Q: What surface of the target does this nanobody cover?

A: The target is an HMA domain-containing protein from Staphylococcus, possibly just one domain of it. The nanobody's CDR3 loop lies along a beta strand and reaches onto neighbouring strands and a helix. Nothing here is measured in a lab: structures and outcomes alike are computed predictions.

Q: Here is the target: METGYVKVTQLTTEVQQQQLSERLLRLIGVVSVDIDMTTQTLALTYDTPANLNTIEKEIYDAGFPVIQSYKGV

And here is the starting binder, also numbered sequentially along its chain: QVQLVESGGGLVQAGGSLRLSCAASGRPVSSLTVGWYRQAPGKQRELVAAISTDGTADYGDFVKGRFTISRGNAKNTVYLQMNSLSVEDTAVYYCAAHTGLIRNRFIGVEPVYKYWGQGTQVTVSS

Folding the sequences together gives this model.
Amino acid sequence: METGYVKVTQLTTEVQQQQLSERLLRLIGVVSVDIDMTTQTLALTYDTPANLNTIEKEIYDAGFPVIQSYKGV
Amino acid sequence: QVQLVESGGGLVQAGGSLRLSCAASGRPVSSLTVGWYRQAPGKQRELVAAISTDGTADYGDFVKGRFTISRGNAKNTVYLQMNSLSVEDTAVYYCAAHTGLIRNRFIGVEPVYKYWGQGTQVTVSS
């Protein structure tokens, strides 16, 4: 099980937060999603087949540009 | 930001009961997934119970129906009712929380929890 962080832009409403969280949880292998609206940063836990690249692609496809991402410890 | 403070620990005779409390601040407890973990000296920390935002609960295998996790929204507190205690239940009990969404089948998975209390000691004597 891995942890990843993705910082985005244009994520400004609670509706967007809820919809994005639910969308990412539908990805096979995504275990949890926590979105900090102040920093526009998503904290995720995930396993195979999910990985940070597939998560970033889904976030981008959902309409949120990705500024930065990194794996956690 | 979430702070968690455990209380209710102490010394109890085998066969007895205790109720642990995890008081949350910073967020409504109804918006949190909360887990209770325990660690005995020389052992790895293990799941006792977890409760999701929708009320779904998960328990460690050793609980065997003796413990119940519940949420008291009015006091912003999560409770762990522990009955039929034995010496093997002696440990430090920790409350932990996750502020986002978790698949319900994974609410017992320790790495998802970012916020932790300092722990409360439970000692069961014979």

How do they meet?

A: Binder Leu101 and Arg103 pair backbone to backbone with target Val33 and Val31, and both rest against Leu25 on the target's helix. Binder His98, Thr99 and Ile102 cover target Ser32 and Asp34. The starting binder is the first running best, and each candidate is made from the running best and compared with it.

Q: Does mutating the binder's isoleucine 102 to valine give a weaker or stronger partner for the target?

A: Stronger, the prediction suggests. Both side chains sit against Ser32 on the target's strand, so the contacts don't explain the gain. Valine keeps the branching near the backbone with one carbon fewer, and may fit more comfortably. Val102 joins the running best.

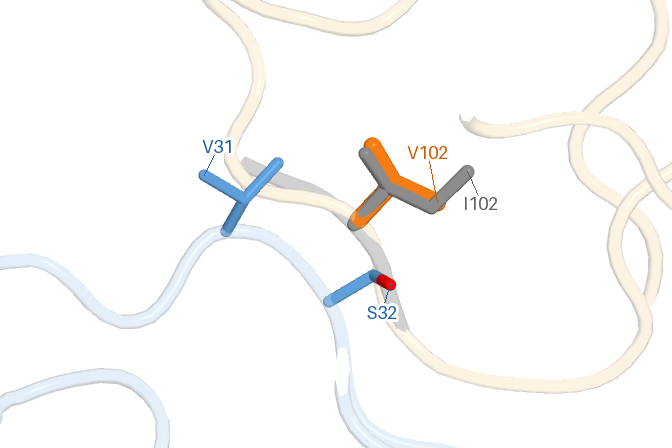
Isoleucine 102 to valine beside target Val31 and Ser32, with the old side chain gray, the new one orange and target residues blue. Throughout, dashed lines are the polar contacts of just the one model drawn; the text follows the consensus of the predictions, so the two can differ.

Q: What's the effect of histidine 98 to aspartate on binding?

A: Negative, and heavily so in the prediction. Binder His98 hydrogen-bonds to target Ser32 and leans on it and on Asp34. With aspartate, the binder cannot be placed reliably. A likely reason is repulsion between the new negative charge and the target's Asp34. His98 stays.

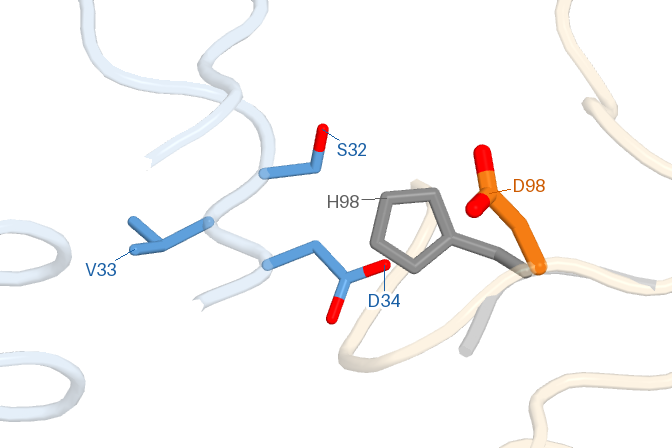
Histidine 98 to aspartate, laid onto the earlier design's pose, with target Ser32, Val33 and Asp34.

Q: What happens to affinity with lysine 114 to arginine?

A: Predicted affinity rises. Lys114, late in the binder's CDR3, only grazes target Tyr5, whereas arginine settles against target Ala43. The charge is unchanged, so arginine's longer reach and flat end may be what suits this face of the sheet. Arg114 is carried forward.

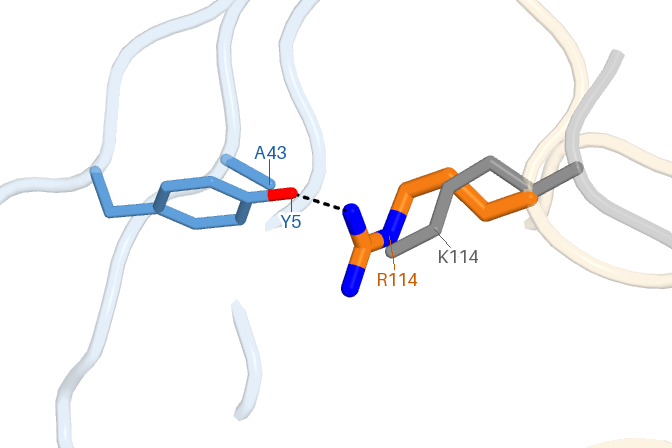
Lysine 114 to arginine, with target Tyr5 and Ala43.

Q: Should valine 102 to alanine go into an affinity-maturation round?

A: No; it is predicted to undermine binding severely. Valine rests on target Ser32, while the alanine candidate has no dependable bound arrangement. A lone methyl group is probably too small to cover that part of the strand.

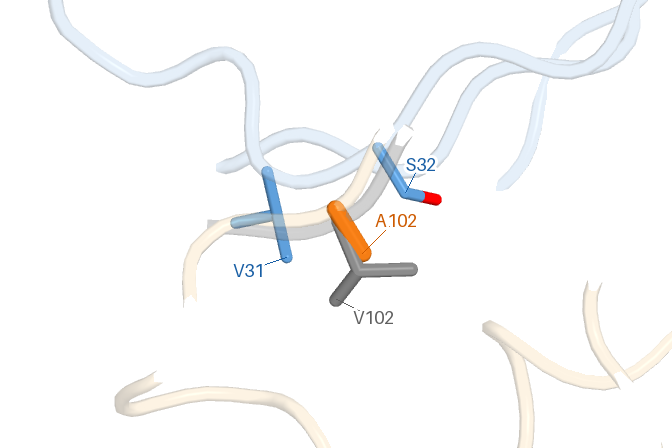
Valine 102 to alanine, with target Val31 and Ser32.

Q: Could proline 111 to glycine weaken the interaction?

A: Yes, it is expected to. Binder Pro111 lies against target Met1, but glycine only brushes Met1 and Thr45. Binder Val112 picks up Met1, while binder Arg103 loses its packing against target Val31. Trading a rigid ring for the most flexible residue may loosen CDR3, and proline stays.

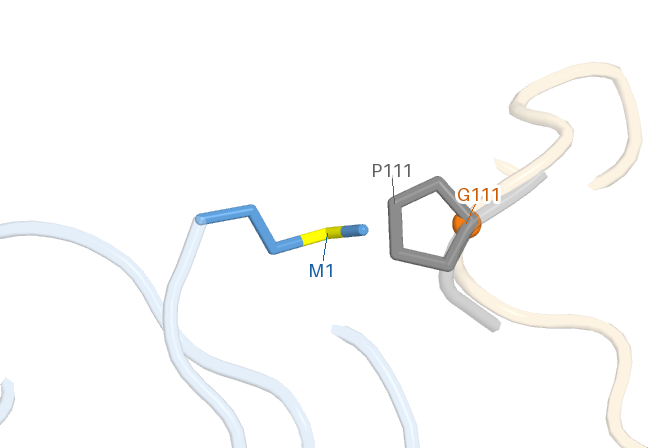
Proline 111 to glycine, with target Met1.

Q: Is a candidate with both serine 31 to leucine and histidine 98 to asparagine a weaker or stronger partner?

A: Weaker, by the prediction, so neither is kept. Binder position 31, in CDR1, has no lasting contact either way. Asn98 still touches target Asp34 but gives up histidine's hydrogen bond and packing with Ser32. Binder Thr99 gains a backbone hydrogen bond to target Asp34, and binder Val112 meets target Ser32. The loss at 98 is the likelier cause, though the pair doesn't isolate it.

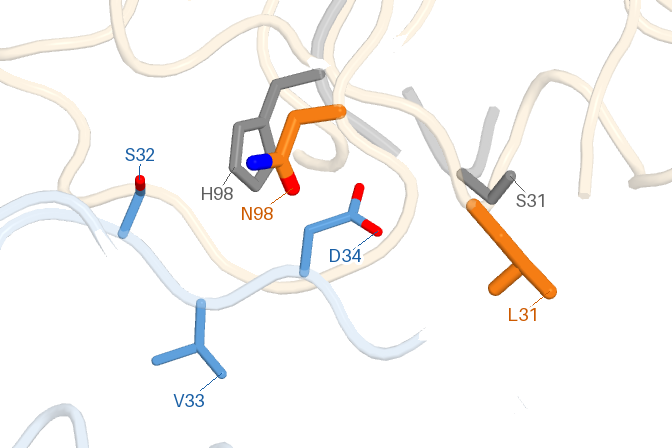
Histidine 98 to asparagine and serine 31 to leucine, with target Ser32, Val33 and Asp34.

Q: What does glycine 100 to tyrosine do to binding?

A: Harm, and the predicted loss is large. Binder Gly100 hydrogen-bonds through its backbone to target Asp34, and with tyrosine no trustworthy complex emerges. Where the backbone comes this close to the target, there is presumably no room for an aromatic ring.

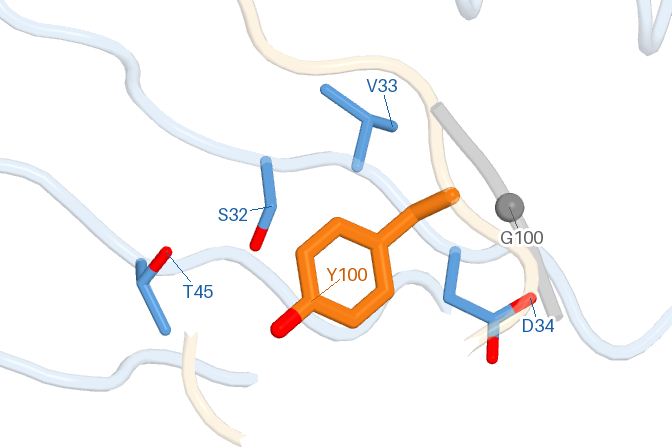
Glycine 100 to tyrosine, laid onto the earlier design's pose, with target Ser32, Val33, Asp34 and Thr45.

Q: How does affinity respond to threonine 99 to glycine?

A: Computed affinity falls. Threonine hydrogen-bonds to target Asp34, which glycine hardly reaches. Binder Val109 gains contact with target Met1, but binder Arg103 stops packing against target Leu25 and Val31. Threonine may therefore both supply a partner for the carboxylate and steady the loop further along.

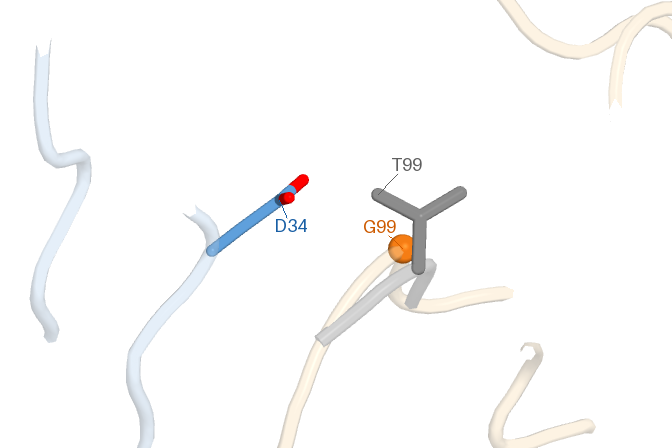
Threonine 99 to glycine, with target Asp34.

Q: Do phenylalanine 106 to tyrosine and arginine 114 to methionine, together, belong in a maturation round?

A: No; modelled binding is far poorer. Binder Tyr106 keeps phenylalanine's contact with target Val31 and adds Met1. Binder Met114 lies against target Asp34 instead of Ala43, and the whole binder shifts. The added hydroxyl, the lost positive charge or both could be responsible.

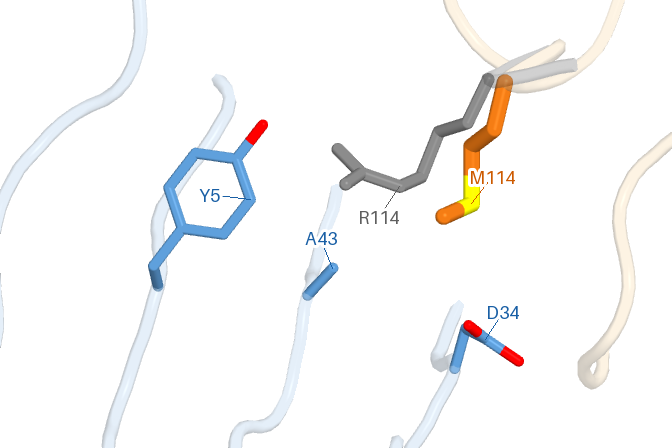
Arginine 114 to methionine, with target Tyr5, Asp34 and Ala43.

Q: Could valine 102 to leucine weaken the interaction?

A: Yes, the predicted weakening is severe. Valine's seat on target Ser32 gives way to an uncertain placement of the binder. Leucine is the size of isoleucine but branches further from the backbone. With alanine also faring badly, the site seems to prefer early branching, ideally in valine's compact form.

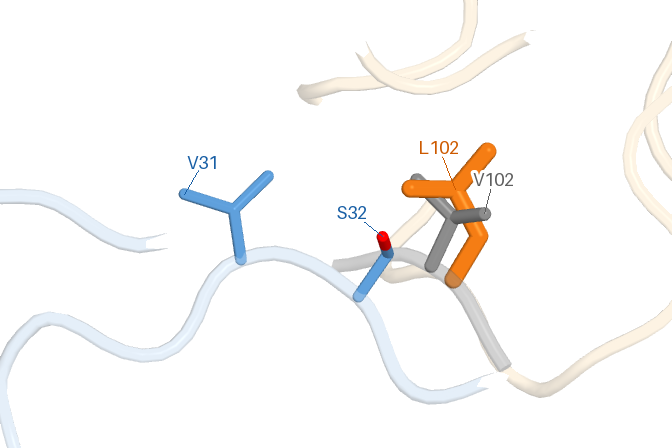
Valine 102 to leucine, with target Val31 and Ser32.

Q: Does valine 112 to arginine make a weaker or stronger partner?

A: Much weaker, as modelled. Binder Val112 only skims target Val31, Ser32 and Thr45, yet arginine leaves the binder without a convincing position. A long, charged side chain may be hard to accommodate on this uncharged patch, even though the existing contact is light.

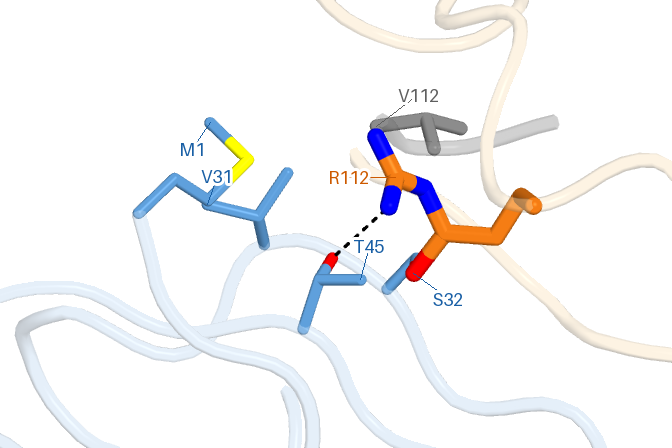
Valine 112 to arginine, with target Met1, Val31, Ser32 and Thr45.

Q: What's the effect of arginine 103 to lysine combined with tyrosine 115 to lysine?

A: Positive, in the prediction. Binder Arg103 hydrogen-bonds to the backbone of target Leu25 and Val30, and lysine adds that of Leu27. It keeps the backbone pairing with Val31 and the packing against Leu25, while its other packing contact moves from Val31 to Val30. Its compact charged tip may suit the carbonyls where the target's helix turns into a loop.

Meanwhile, binder position 115 loses a faint touch on target Asp34, and binder Arg114 eases off target Ala43. Neither mutation can take the credit alone, and both enter the running best.

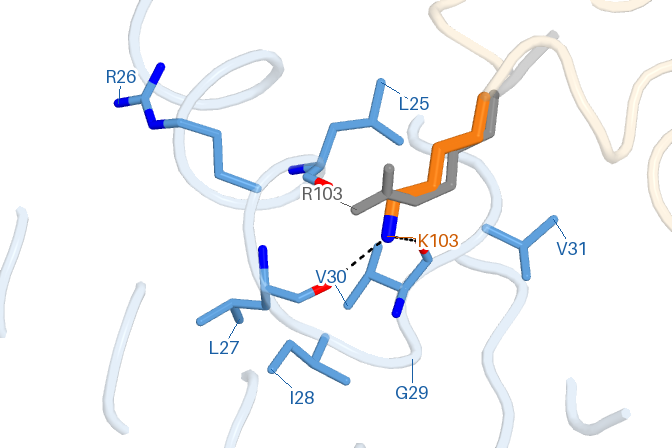
Arginine 103 to lysine, with the target stretch from Leu25 to Val31.

Q: What happens to affinity when leucine 101 to threonine is introduced?

A: Predicted affinity drops sharply. Binder Leu101 spans Ser21, Glu22 and Leu25 on the target's helix, and threonine reaches only Leu25. The backbone pairing with target Val33 survives, but binder Gly100 loses its bond to target Asp34. The shorter, more polar side chain probably leaves the space beside the helix underfilled.

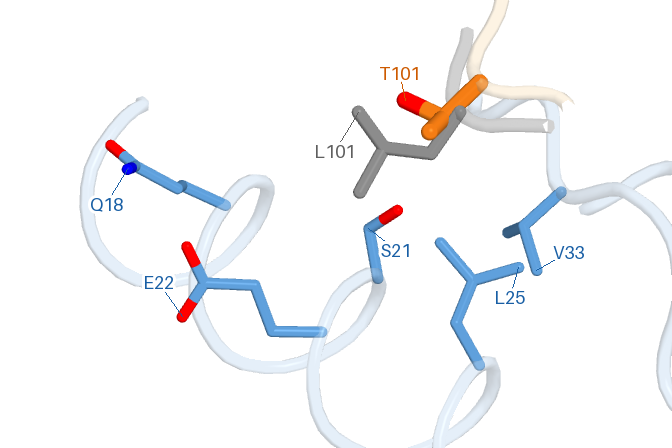
Leucine 101 to threonine, with target Gln18, Ser21, Glu22, Leu25 and Val33.

Q: Should leucine 101 to asparagine go forward for maturation?

A: No; it is expected to damage binding badly. Asparagine keeps the contact with target Leu25 and the pairing with Val33, and even hydrogen-bonds to Ser21, but loses the packing against Ser21 and Glu22. Taken with threonine, this suggests that the site needs nonpolar bulk, which a new hydrogen bond doesn't replace.

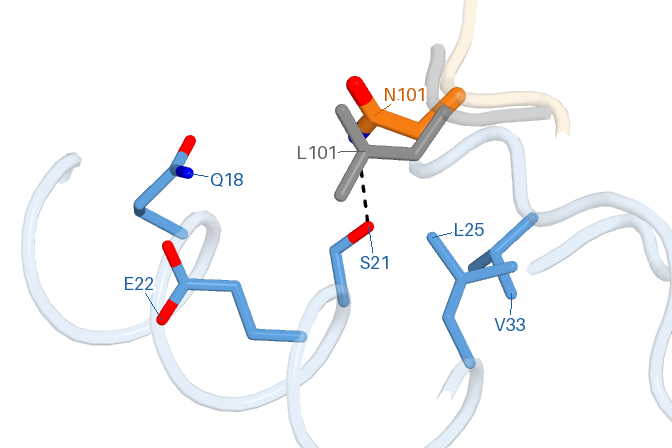
Leucine 101 to asparagine, with target Gln18, Ser21, Glu22, Leu25 and Val33.

Q: Could threonine 99 to tryptophan plus arginine 114 to glycine weaken the interaction?

A: Yes, greatly, according to the prediction. In the running best, Thr99 bonds to target Asp34 and Arg114 lightly touches target Tyr5 and Ala43. The candidate has no reliable fit. Tryptophan may crowd the strand and glycine may slacken the loop, but their effects can't be separated.

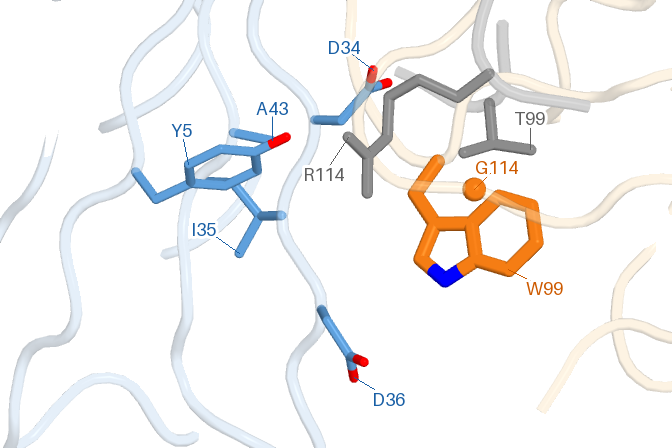
Threonine 99 to tryptophan and arginine 114 to glycine, with target Tyr5, Asp34, Ile35, Asp36 and Ala43.

Q: Is the threonine 99 to arginine candidate a weaker or stronger partner?

A: Far weaker, as computed. Arginine lies against target Asp34 and Asp36 and forms salt bridges with both, but threonine's hydrogen bond is gone, as is the backbone bond from binder Gly100 to Asp34. Given the other replacements at 99, a small hydroxyl-bearing residue that lets the loop sit close seems to matter more than complementary charge.

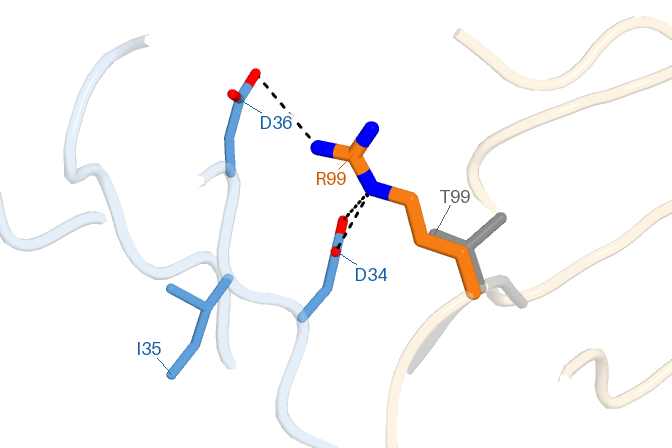
Threonine 99 to arginine, with target Asp34, Ile35 and Asp36.

Q: What's the effect of valine 112 to leucine on binding?

A: Neutral, as predicted. Binder Val112 now rests on target Ser32, while leucine meets target Met1, Val31 and Thr45 instead. This patch apparently accepts either nonpolar side chain without rewarding the wider contact. The running best keeps valine.

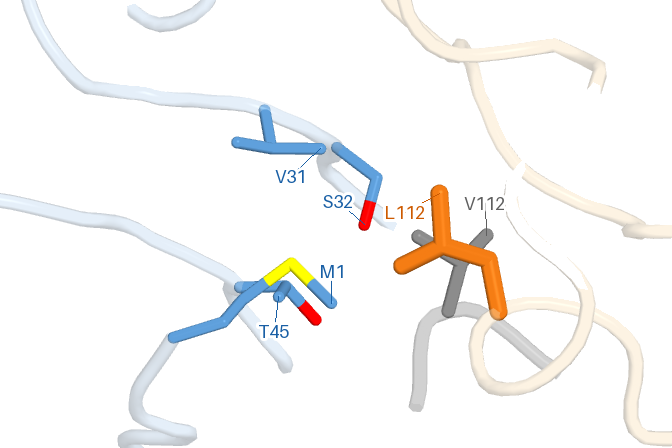
Valine 112 to leucine, with target Met1, Val31, Ser32 and Thr45.

Q: Which candidate is best overall?

A: The one carrying isoleucine 102 to valine, arginine 103 to lysine, lysine 114 to arginine and tyrosine 115 to lysine. Its predicted binding is far better than the starting binder's, and its interface is modelled with confidence.

Its sequence is: QVQLVESGGGLVQAGGSLRLSCAASGRPVSSLTVGWYRQAPGKQRELVAAISTDGTADYGDFVKGRFTISRGNAKNTVYLQMNSLSVEDTAVYYCAAHTGLVKNRFIGVEPVYRKWGQGTQVTVSS

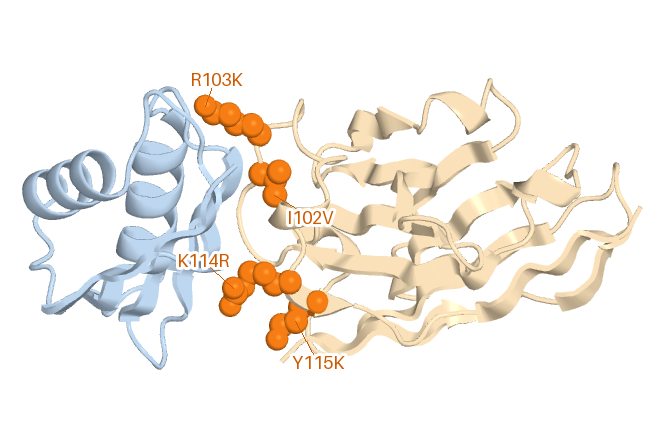
The whole final complex, with the target pale blue, the binder pale orange and side chains that differ from the start as orange spheres.

Q: So what does this target want from a binder?

A: The predictions favor an interface carried by binder residues 98 to 103, paired backbone to backbone with the target's strand. They favor histidine at 98 for target Ser32, threonine at 99 and glycine at 100 for target Asp34, nonpolar leucine at 101 against the helix, and compact valine at 102. At 103 they favor a positive hydrogen-bond donor facing the target's backbone, with lysine ahead when accompanied by binder Lys115.

Around that core, binder Phe106 covers target Val31, and the predictions prefer proline at 111, valine or leucine at 112, and arginine over lysine at 114. They argue against an acid at 98, glycine or long side chains at 99, bulk at 100, polar residues at 101, alanine or leucine at 102, and arginine at 112. On this surface, a new hydrogen bond or salt bridge is not expected to make up for losing a close fit.